# Editing a minibinder against the HSDR_N domain

The target, the N terminus of a type I restriction enzyme R protein (HSDR_N): MKKEFYQRKINDIITKCPIEAGVEILVYRLLDECIDDTKLSLVDINRIWKNQDERLITDGGVPDIAVLSNDFVFKDTDKGKCYGFVEVKSTEISLRETEKFLGESKNVEHFIYTNGLVWKYYKGNKLEKEYNLIKGKKLPYSISPVEIDEHEFIELQSFIKTIKWNN

The starting binder, 69 residues long: SKAEFELLRSMVMRKIRAELKAELQRRGVSPERTAEILEKVQDILQDITDPMVEAAEEEDKEAYERYGQ

In silico complex, binder last:
Amino acid sequence: MKKEFYQRKINDIITKCPIEAGVEILVYRLLDECIDDTKLSLVDINRIWKNQDERLITDGGVPDIAVLSNDFVFKDTDKGKCYGFVEVKSTEISLRETEKFLGESKNVEHFIYTNGLVWKYYKGNKLEKEYNLIKGKKLPYSISPVEIDEHEFIELQSFIKTIKWNN
Amino acid sequence: SKAEFELLRSMVMRKIRAELKAELQRRGVSPERTAEILEKVQDILQDITDPMVEAAEEEDKEAYERYGQ
């Protein structure tokens, strides 16, 4: 994904409708371009109800996005695996290790935590990579447009392409 | 709904931030210190409001399950 496209979209969210749902759409688009879909399935699971599929339910509830094996079949625990989760927050929320975060991240090898501006990757429940995409500093709840750091944005995408989800 | 609560929170917090920033500037607080104070306020307000957003999300999911089948 080009930096200019991401920057335009994230600024549209900040200024026009600053809710988590918009960030999730943009995050999904970026991940979908980076993850090899011939081997992995990227699926929005945010709307799954209680008592759906135990592989997708955590002590923190149901995460926003799952990275699944291609043979995963809903409610068939003999078919497929969940390799990791992605939790998305609105651009106005700082990424903190809340009880929800801890419950969602503790039992998966691969976990991405992002508000669209900061991206954190946890491997084995340990923070391994962090990318701050903003040039300079965004004050909390500011409506000022952000500038995306091209180097950080390229590094983020390159890193996501290297994640071995099925290990 | 979760989305309505997020928008309400955003609107209220943007106003609080703007007023607090203006007051700190009137008192001659540096831009760097102002940013630190606003970040601490953000953390406190997230602690207060995050459980409410999570409860709204759960209510949405339960309402959909009840009316969906």

The site consisted mostly of target loops. The binder's first helix lay against target Pro18, Ile19, Glu20 and Glu92, its second ran past target Ile93, Ser94 and Arg96 toward Trp49, and both met a hydrophobic patch at target Leu139, Pro140 and Tyr141.

All structures and binding effects here were computed, not measured. Each mutant was made from the running best, initially the starting binder, and compared with it. Edited residues always belong to the binder.

## Arg14 to Trp and Lys61 to Val

Arg14 formed a salt bridge with target Glu92, hydrogen-bonded to the target's Ile14 backbone and lay against its Pro18, Tyr141 and Ile143. Lys61 only grazed the region around target Trp49. The short version for this pair: far worse predicted binding.

The mutant could not be placed reliably on the target. Losing arginine's polar contacts was a plausible cause, though neither edit was tested alone.

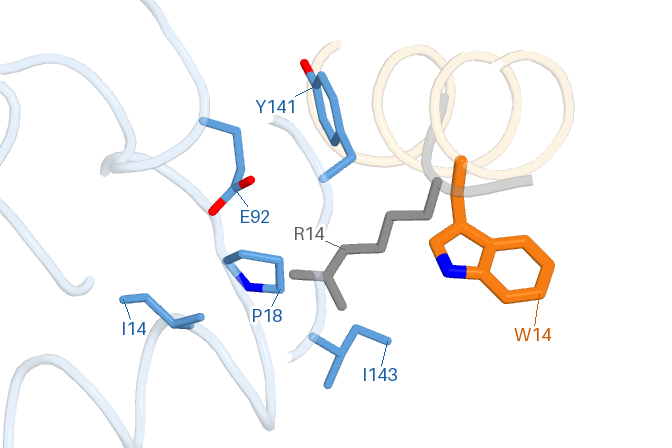
Arg14 to Trp, with the old side chain in gray, the new in orange, and target Ile14, Pro18, Glu92, Tyr141 and Ile143 in blue. Here and below, any dashes link polar atoms that lie close in one sampled model; the text goes by what most predictions agree on, which may be fewer bonds.

## Glu6 to Gln and Arg17 to Phe

Glu6 touched target Ile19 and hydrogen-bonded to the backbone of target Glu20, bringing like charges together. Arg17 stretched along target Leu139 to Ser142, bonding to the Pro140 backbone. With these edits, predicted binding rose sharply, and the mutant became the running best.

Gln6 kept the old contacts and added a hydrogen bond to target Glu20, while Phe17 rested against target Pro140 and Tyr141. Relief of charge repulsion and a good fit between rings may both have helped, but their shares could not be separated.

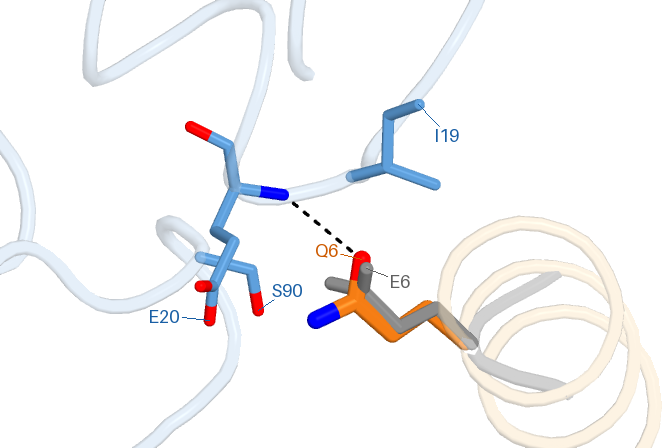
Glu6 to Gln beside target Ile19, Glu20 and Ser90.

## Ser10 to Ala and Phe17 to Asn

Ser10 hydrogen-bonded to target Glu92, and Phe17 covered target Pro140 and Tyr141. This mutant suffered a large loss of predicted affinity.

Ala10 touched target Pro18 and Tyr141, Asn17 made only a hydrogen bond to the target's Pro140 backbone, and binder Arg14 lost its salt bridge. The pair probably weakened both the polar network at target Glu92 and the hydrophobic contact nearby.

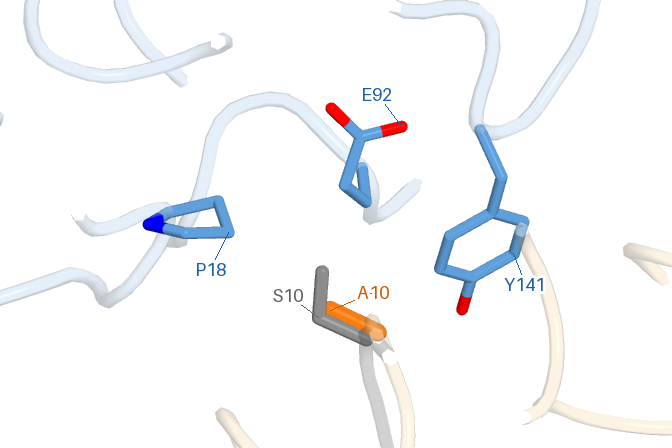
Ser10 to Ala with target Pro18, Glu92 and Tyr141.

## Ser10 to Asn and Phe17 to Tyr

These edits replaced the same hydroxyl at target Glu92 and the same ring at target Pro140 and Tyr141. Their computed consequence was that binding worsened.

Tyr17 preserved the ring contacts. Asn10 met target Pro18 and Tyr141 without bonding to Glu92, and binder Arg14 again lost its salt bridge. Since both replacements of Ser10 came with that loss, the serine may have helped organize the charge pair.

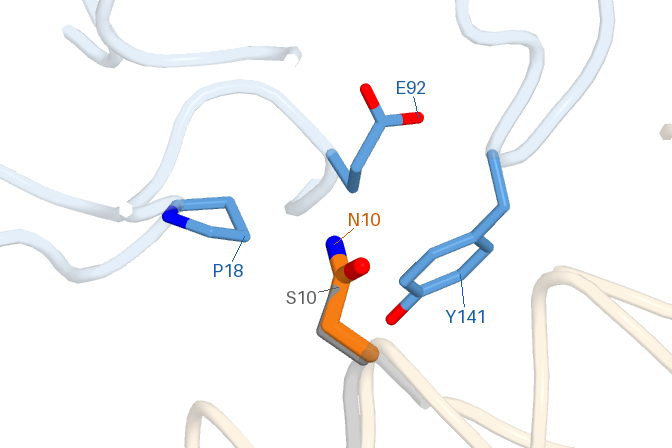
Ser10 to Asn with target Pro18, Glu92 and Tyr141.

## Leu38 to Met and Glu65 to Asn

Leu38 sat against target Leu139 and Pro140, while Glu65 brushed target Trp49. The mutant's modelled binding paralleled that of the running best, and the edits were not kept.

Met38 had the same partners as leucine, and Asn65 touched target Lys50. A similarly sized hydrophobic side chain apparently served equally well at position 38.

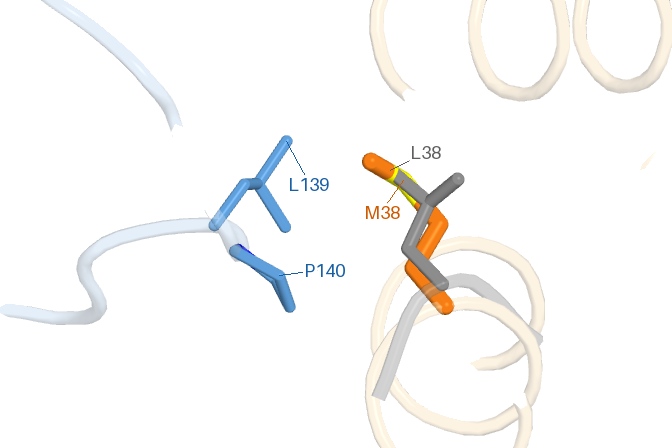
Leu38 to Met against target Leu139 and Pro140.

## Phe17 to Val and Glu54 to Arg

Phe17 spanned target Pro140 and Tyr141, whereas Glu54 scarcely reached target Lys100. The predicted effect of these edits was weaker binding.

Val17 reached only target Tyr141, Arg54 found no steady partner, and binder Glu57 lost its salt bridge to target Lys100. Valine may have been too small to cover the patch, although the charge reversal could also have contributed.

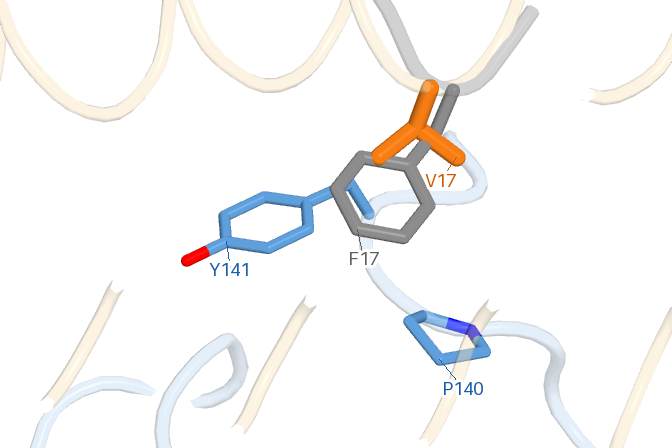
Phe17 to Val beside target Pro140 and Tyr141.

## Ala35 to Lys and Met52 to Glu

Ala35 touched target Lys137, and Met52 had no lasting contact with the target. In short, binding was predicted to be about the same, so the running best stood.

Lys35 leaned on target Leu139 instead, and Glu52 stayed out of contact. Binder Glu39 lost its salt bridge to target Lys137, which suggested that this pairing mattered little.

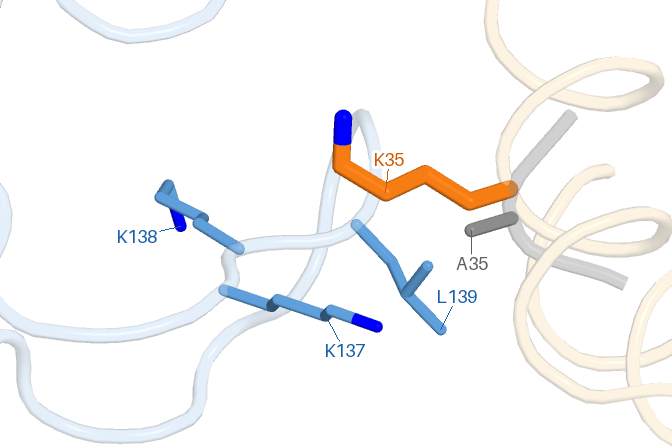
Ala35 to Lys near target Lys137, Lys138 and Leu139.

## Glu57 to Asp and Lys61 to Arg

Glu57 formed a salt bridge with target Lys100, and Lys61 lay against target Trp49. With these edits, predicted binding held steady, and neither was carried forward.

The shorter Asp57 lost its partner, while Arg61 hydrogen-bonded to the backbone of target Asn46 and Ile48. Binder Glu54 and Glu58 gained salt bridges to target Lys89 and Lys50, respectively. Gains may have offset losses, or all these contacts may have been weak.

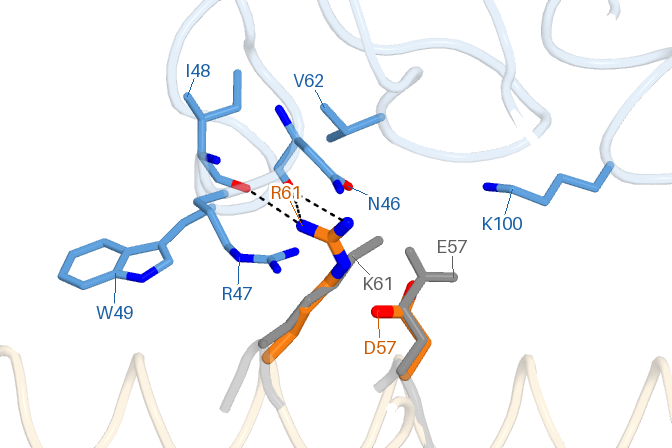
Lys61 to Arg and Glu57 to Asp with target Asn46, Ile48, Trp49 and Lys100.

## Met13 to Ile and Arg14 to Tyr

Met13 rested on target Tyr141, and Arg14 linked target Glu92 with the target's Ile14 backbone. This mutant lost predicted affinity.

Ile13 still met target Tyr141. Tyr14 fitted among target Pro18, Glu92, Tyr141 and Ile143 but made neither of arginine's polar bonds, and binder Gln6 lost some of its contacts. Bulk alone seemed insufficient at position 14.

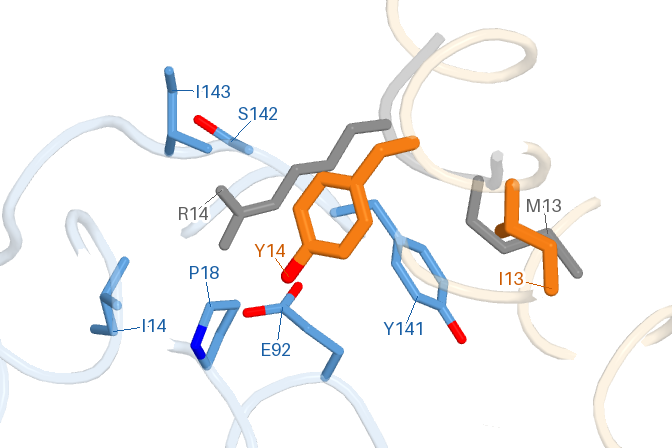
Arg14 to Tyr and Met13 to Ile among target Ile14, Pro18, Glu92, Tyr141 and Ile143.

## Leu7 to Val and Gln46 to Arg

Leu7 covered target Pro18 and Ile19. Gln46 lay along target Ile93 and Ser94, hydrogen-bonding to the latter's backbone. As a consequence of the edits, modelled binding worsened.

Val7 only skimmed target Ile19. Arg46 kept the backbone bond but brought its positive charge close to target Arg96. Lost hydrophobic contact, added repulsion or both could explain the decline.

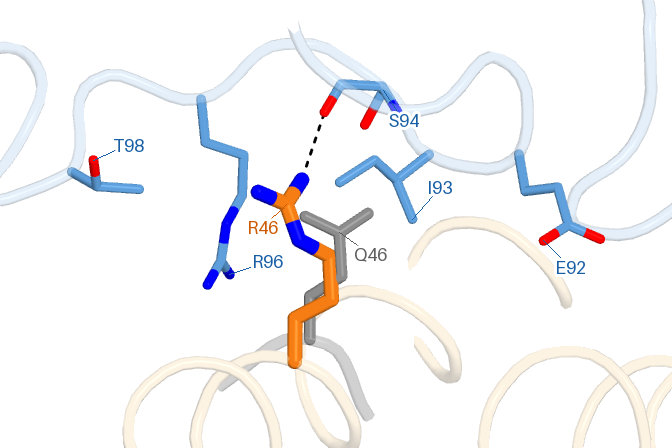
Gln46 to Arg beside target Ile93, Ser94 and Arg96.

## Phe17 to Val and Gln46 to Trp

Phe17 contacted target Pro140 and Tyr141, and Gln46 held the target loop at Ile93 and Ser94. In predicted binding, the mutant underperformed the running best by a wide margin.

No dependable bound arrangement emerged, leaving no contacts to interpret. The drop exceeded that of the earlier Val17 mutant, hinting that tryptophan carried its own cost.

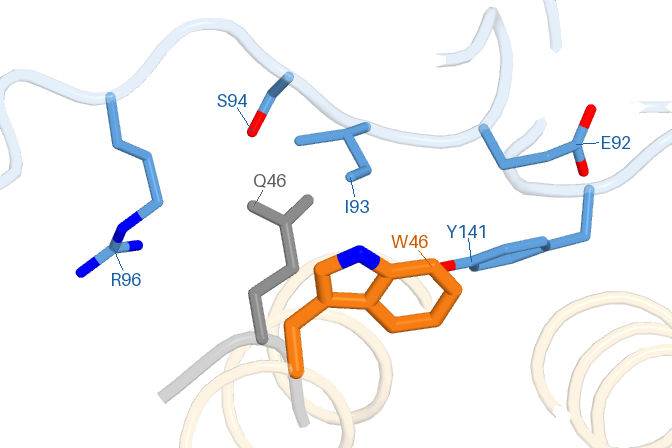
Gln46 to Trp with target Glu92, Ile93, Ser94, Arg96 and Tyr141.

## Arg14 to Thr and Gln46 to Trp

Arg14 paired with target Glu92 and bonded to the target backbone at Ile14, as Gln46 did at Ser94. The computed effect of replacing them was much weaker binding.

Thr14 hardly reached target Tyr141 and Ile143. Trp46 lay across target Glu92 to Ser94 and hydrogen-bonded to target Tyr141, but lost the backbone bond. Its new contacts apparently could not make up for the anchoring removed from both helices.

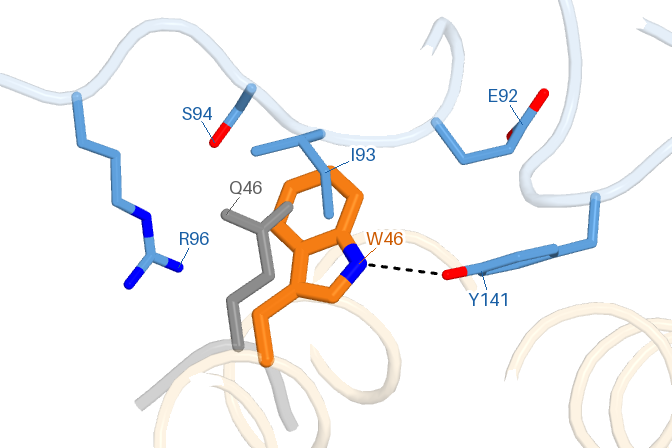
Gln46 to Trp beside target Glu92, Ile93, Ser94, Arg96 and Tyr141.

## Ala35 to Val and Glu58 to Arg

Ala35 touched target Lys137, and Glu58 grazed target Trp49. The short version here was no expected change in binding, and the edits were set aside.

Val35 reached target Leu139 as well as Lys137, and Arg58 settled against target Trp49. Extra contact at these outlying positions seemed to add little.

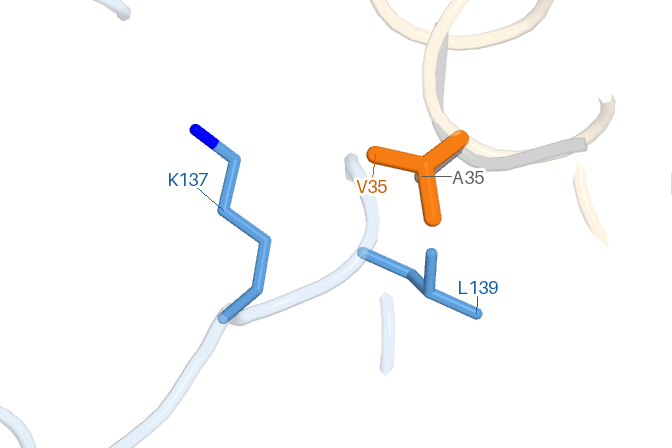
Ala35 to Val with target Lys137 and Leu139.

## Ala3 to Leu and Gln6 to Arg

Ala3 brushed target Ile19, while Gln6 lay against it and hydrogen-bonded to the side chain and backbone of target Glu20. When these edits were tried, computed binding dropped.

Leu3 made no steady contact. Arg6 gained a salt bridge to target Glu20 but lost the backbone bond and approached the positive target Lys89, and binder Lys2 lost its own bridge to Glu20. With both charges nearby, this spot may suit a neutral amide better than an acid or a base.

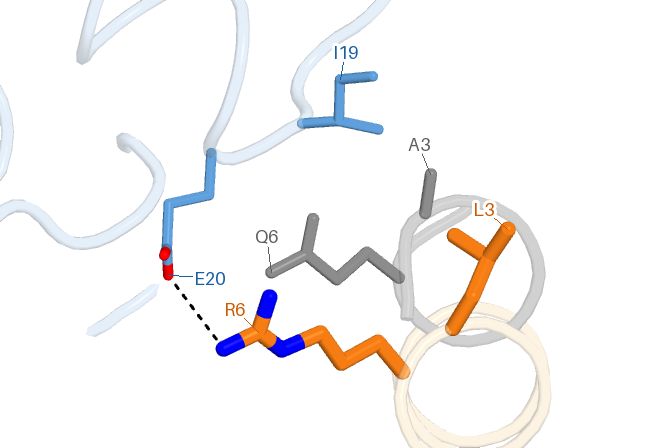
Gln6 to Arg and Ala3 to Leu near target Ile19 and Glu20.

## Glu58 to Asp and Lys61 to Gly

Glu58 skimmed target Trp49, and Lys61 rested against it. The mutant kept its predicted affinity without displacing the running best.

Asp58 formed a salt bridge with target Lys50, while Gly61 retained only faint contact with target Trp49. The side chain at position 61 looked dispensable, unless the new bridge compensated.

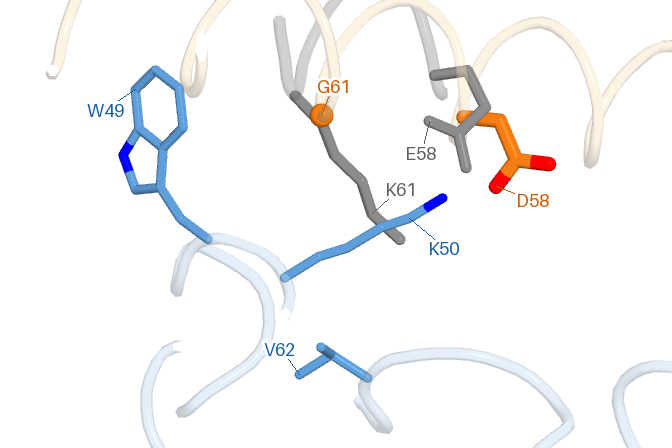
Lys61 to Gly and Glu58 to Asp with target Trp49, Lys50 and Val62.

## Gln42 to His and Val53 to Glu

Gln42 hydrogen-bonded to the backbone of target Glu92 and touched target Pro140. Val53 had no steady target partner. The predicted consequence was that binding improved, and this mutant became the running best.

His42 kept those contacts and added target Tyr141, while binder Asp43 gained a salt bridge to target Arg96. Glu53 sat near the like-charged target Glu20, which offered no obvious benefit. Histidine's ability to hydrogen-bond while presenting a ring was the more plausible explanation, but neither edit was isolated.

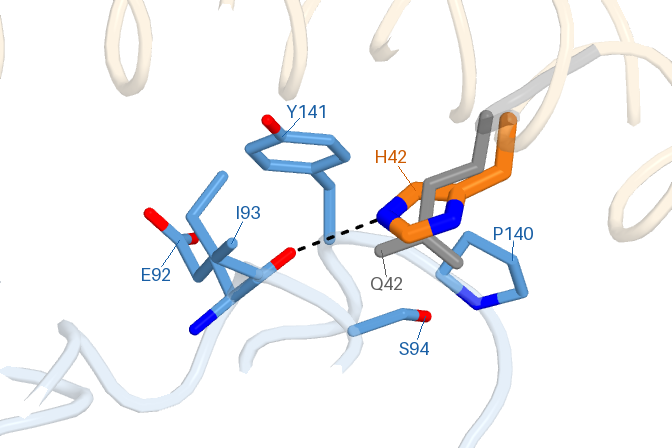
Gln42 to His among target Glu92, Ile93, Ser94, Pro140 and Tyr141.

## Lys21 to Leu and Lys61 to Arg

Lys21 lay against target Leu139, and Lys61 now had no lasting target contact. The mutant's expected binding matched that of the running best, which was retained.

Leu21 also met target Leu139, suggesting that lysine's carbon chain had already supplied enough hydrophobic contact. Arg61 bonded to the target's Ile48 backbone, and binder Asp43 lost its bridge to target Arg96.

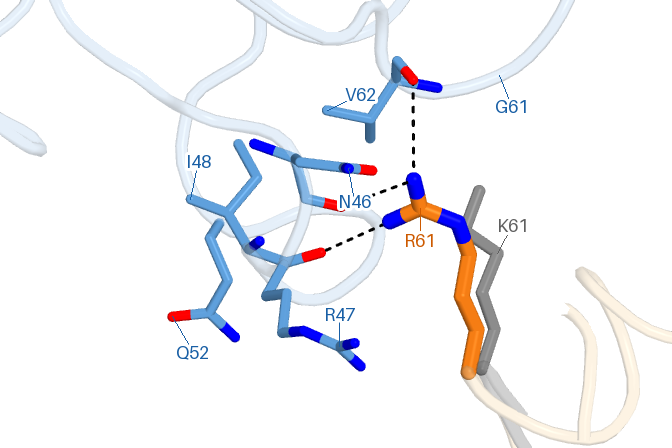
Lys61 to Arg near target Asn46, Arg47 and Ile48.

## Glu39 to Lys and Glu54 to Gly

Glu39 touched target Pro140, and Glu54 just reached target Thr98 and Lys100. The predicted effect was neither stronger nor weaker binding, and the edits were not adopted.

Lys39 only brushed target Pro140, and Gly54 had no steady contact. Tolerance of a charge reversal and a deleted side chain suggested that neither position bore much load.

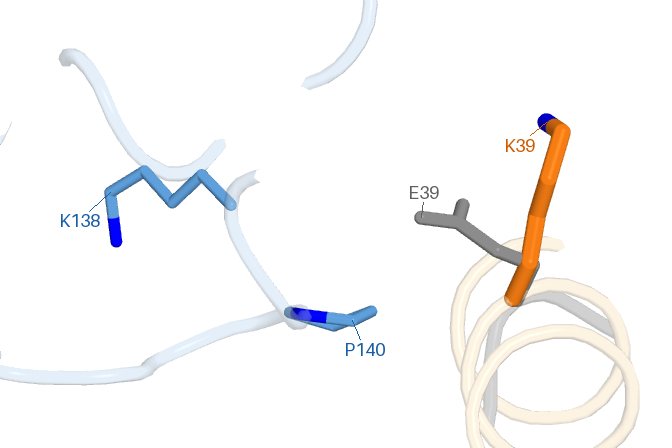
Glu39 to Lys beside target Lys138 and Pro140.

## The final design and what the target wants

The best design carried Glu6 to Gln, Arg17 to Phe, Gln42 to His and Val53 to Glu. It was predicted to bind far better than the starting binder, with a confidently modelled interface.

Its sequence: SKAEFQLLRSMVMRKIFAELKAELQRRGVSPERTAEILEKVHDILQDITDPMEEAAEEEDKEAYERYGQ

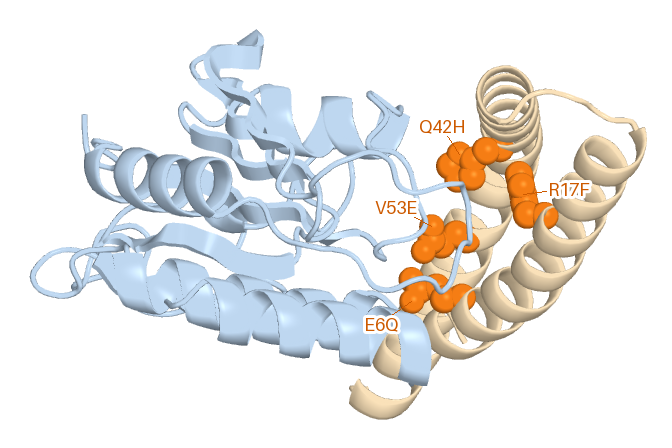
The final complex, with the target in pale blue, the binder in pale orange and the side chains that differ from the start as orange spheres.

The predictions favored a binder that covered target Pro140 and Tyr141 while bonding to the loop around target Glu92. On the first helix, that meant a neutral amide at position 6, leucine at 7, a small hydroxyl at 10, arginine at 14 and an aromatic ring at 17. On the second, it meant a hydrophobic side chain at 38, histidine at 42 and glutamine at 46, with untested aspartates at 43, 47 and 50 facing target Arg96. Because the edits came in pairs, these individual preferences remain inferences.

The predictions disfavored mutants that replaced binder Ser10 or Arg14, shrank positions 7 or 17, placed a charge at 6, or put arginine or tryptophan at 46. They were largely indifferent to the edits tried at binder positions 21, 35, 39 and 52, and to added contacts near target Trp49.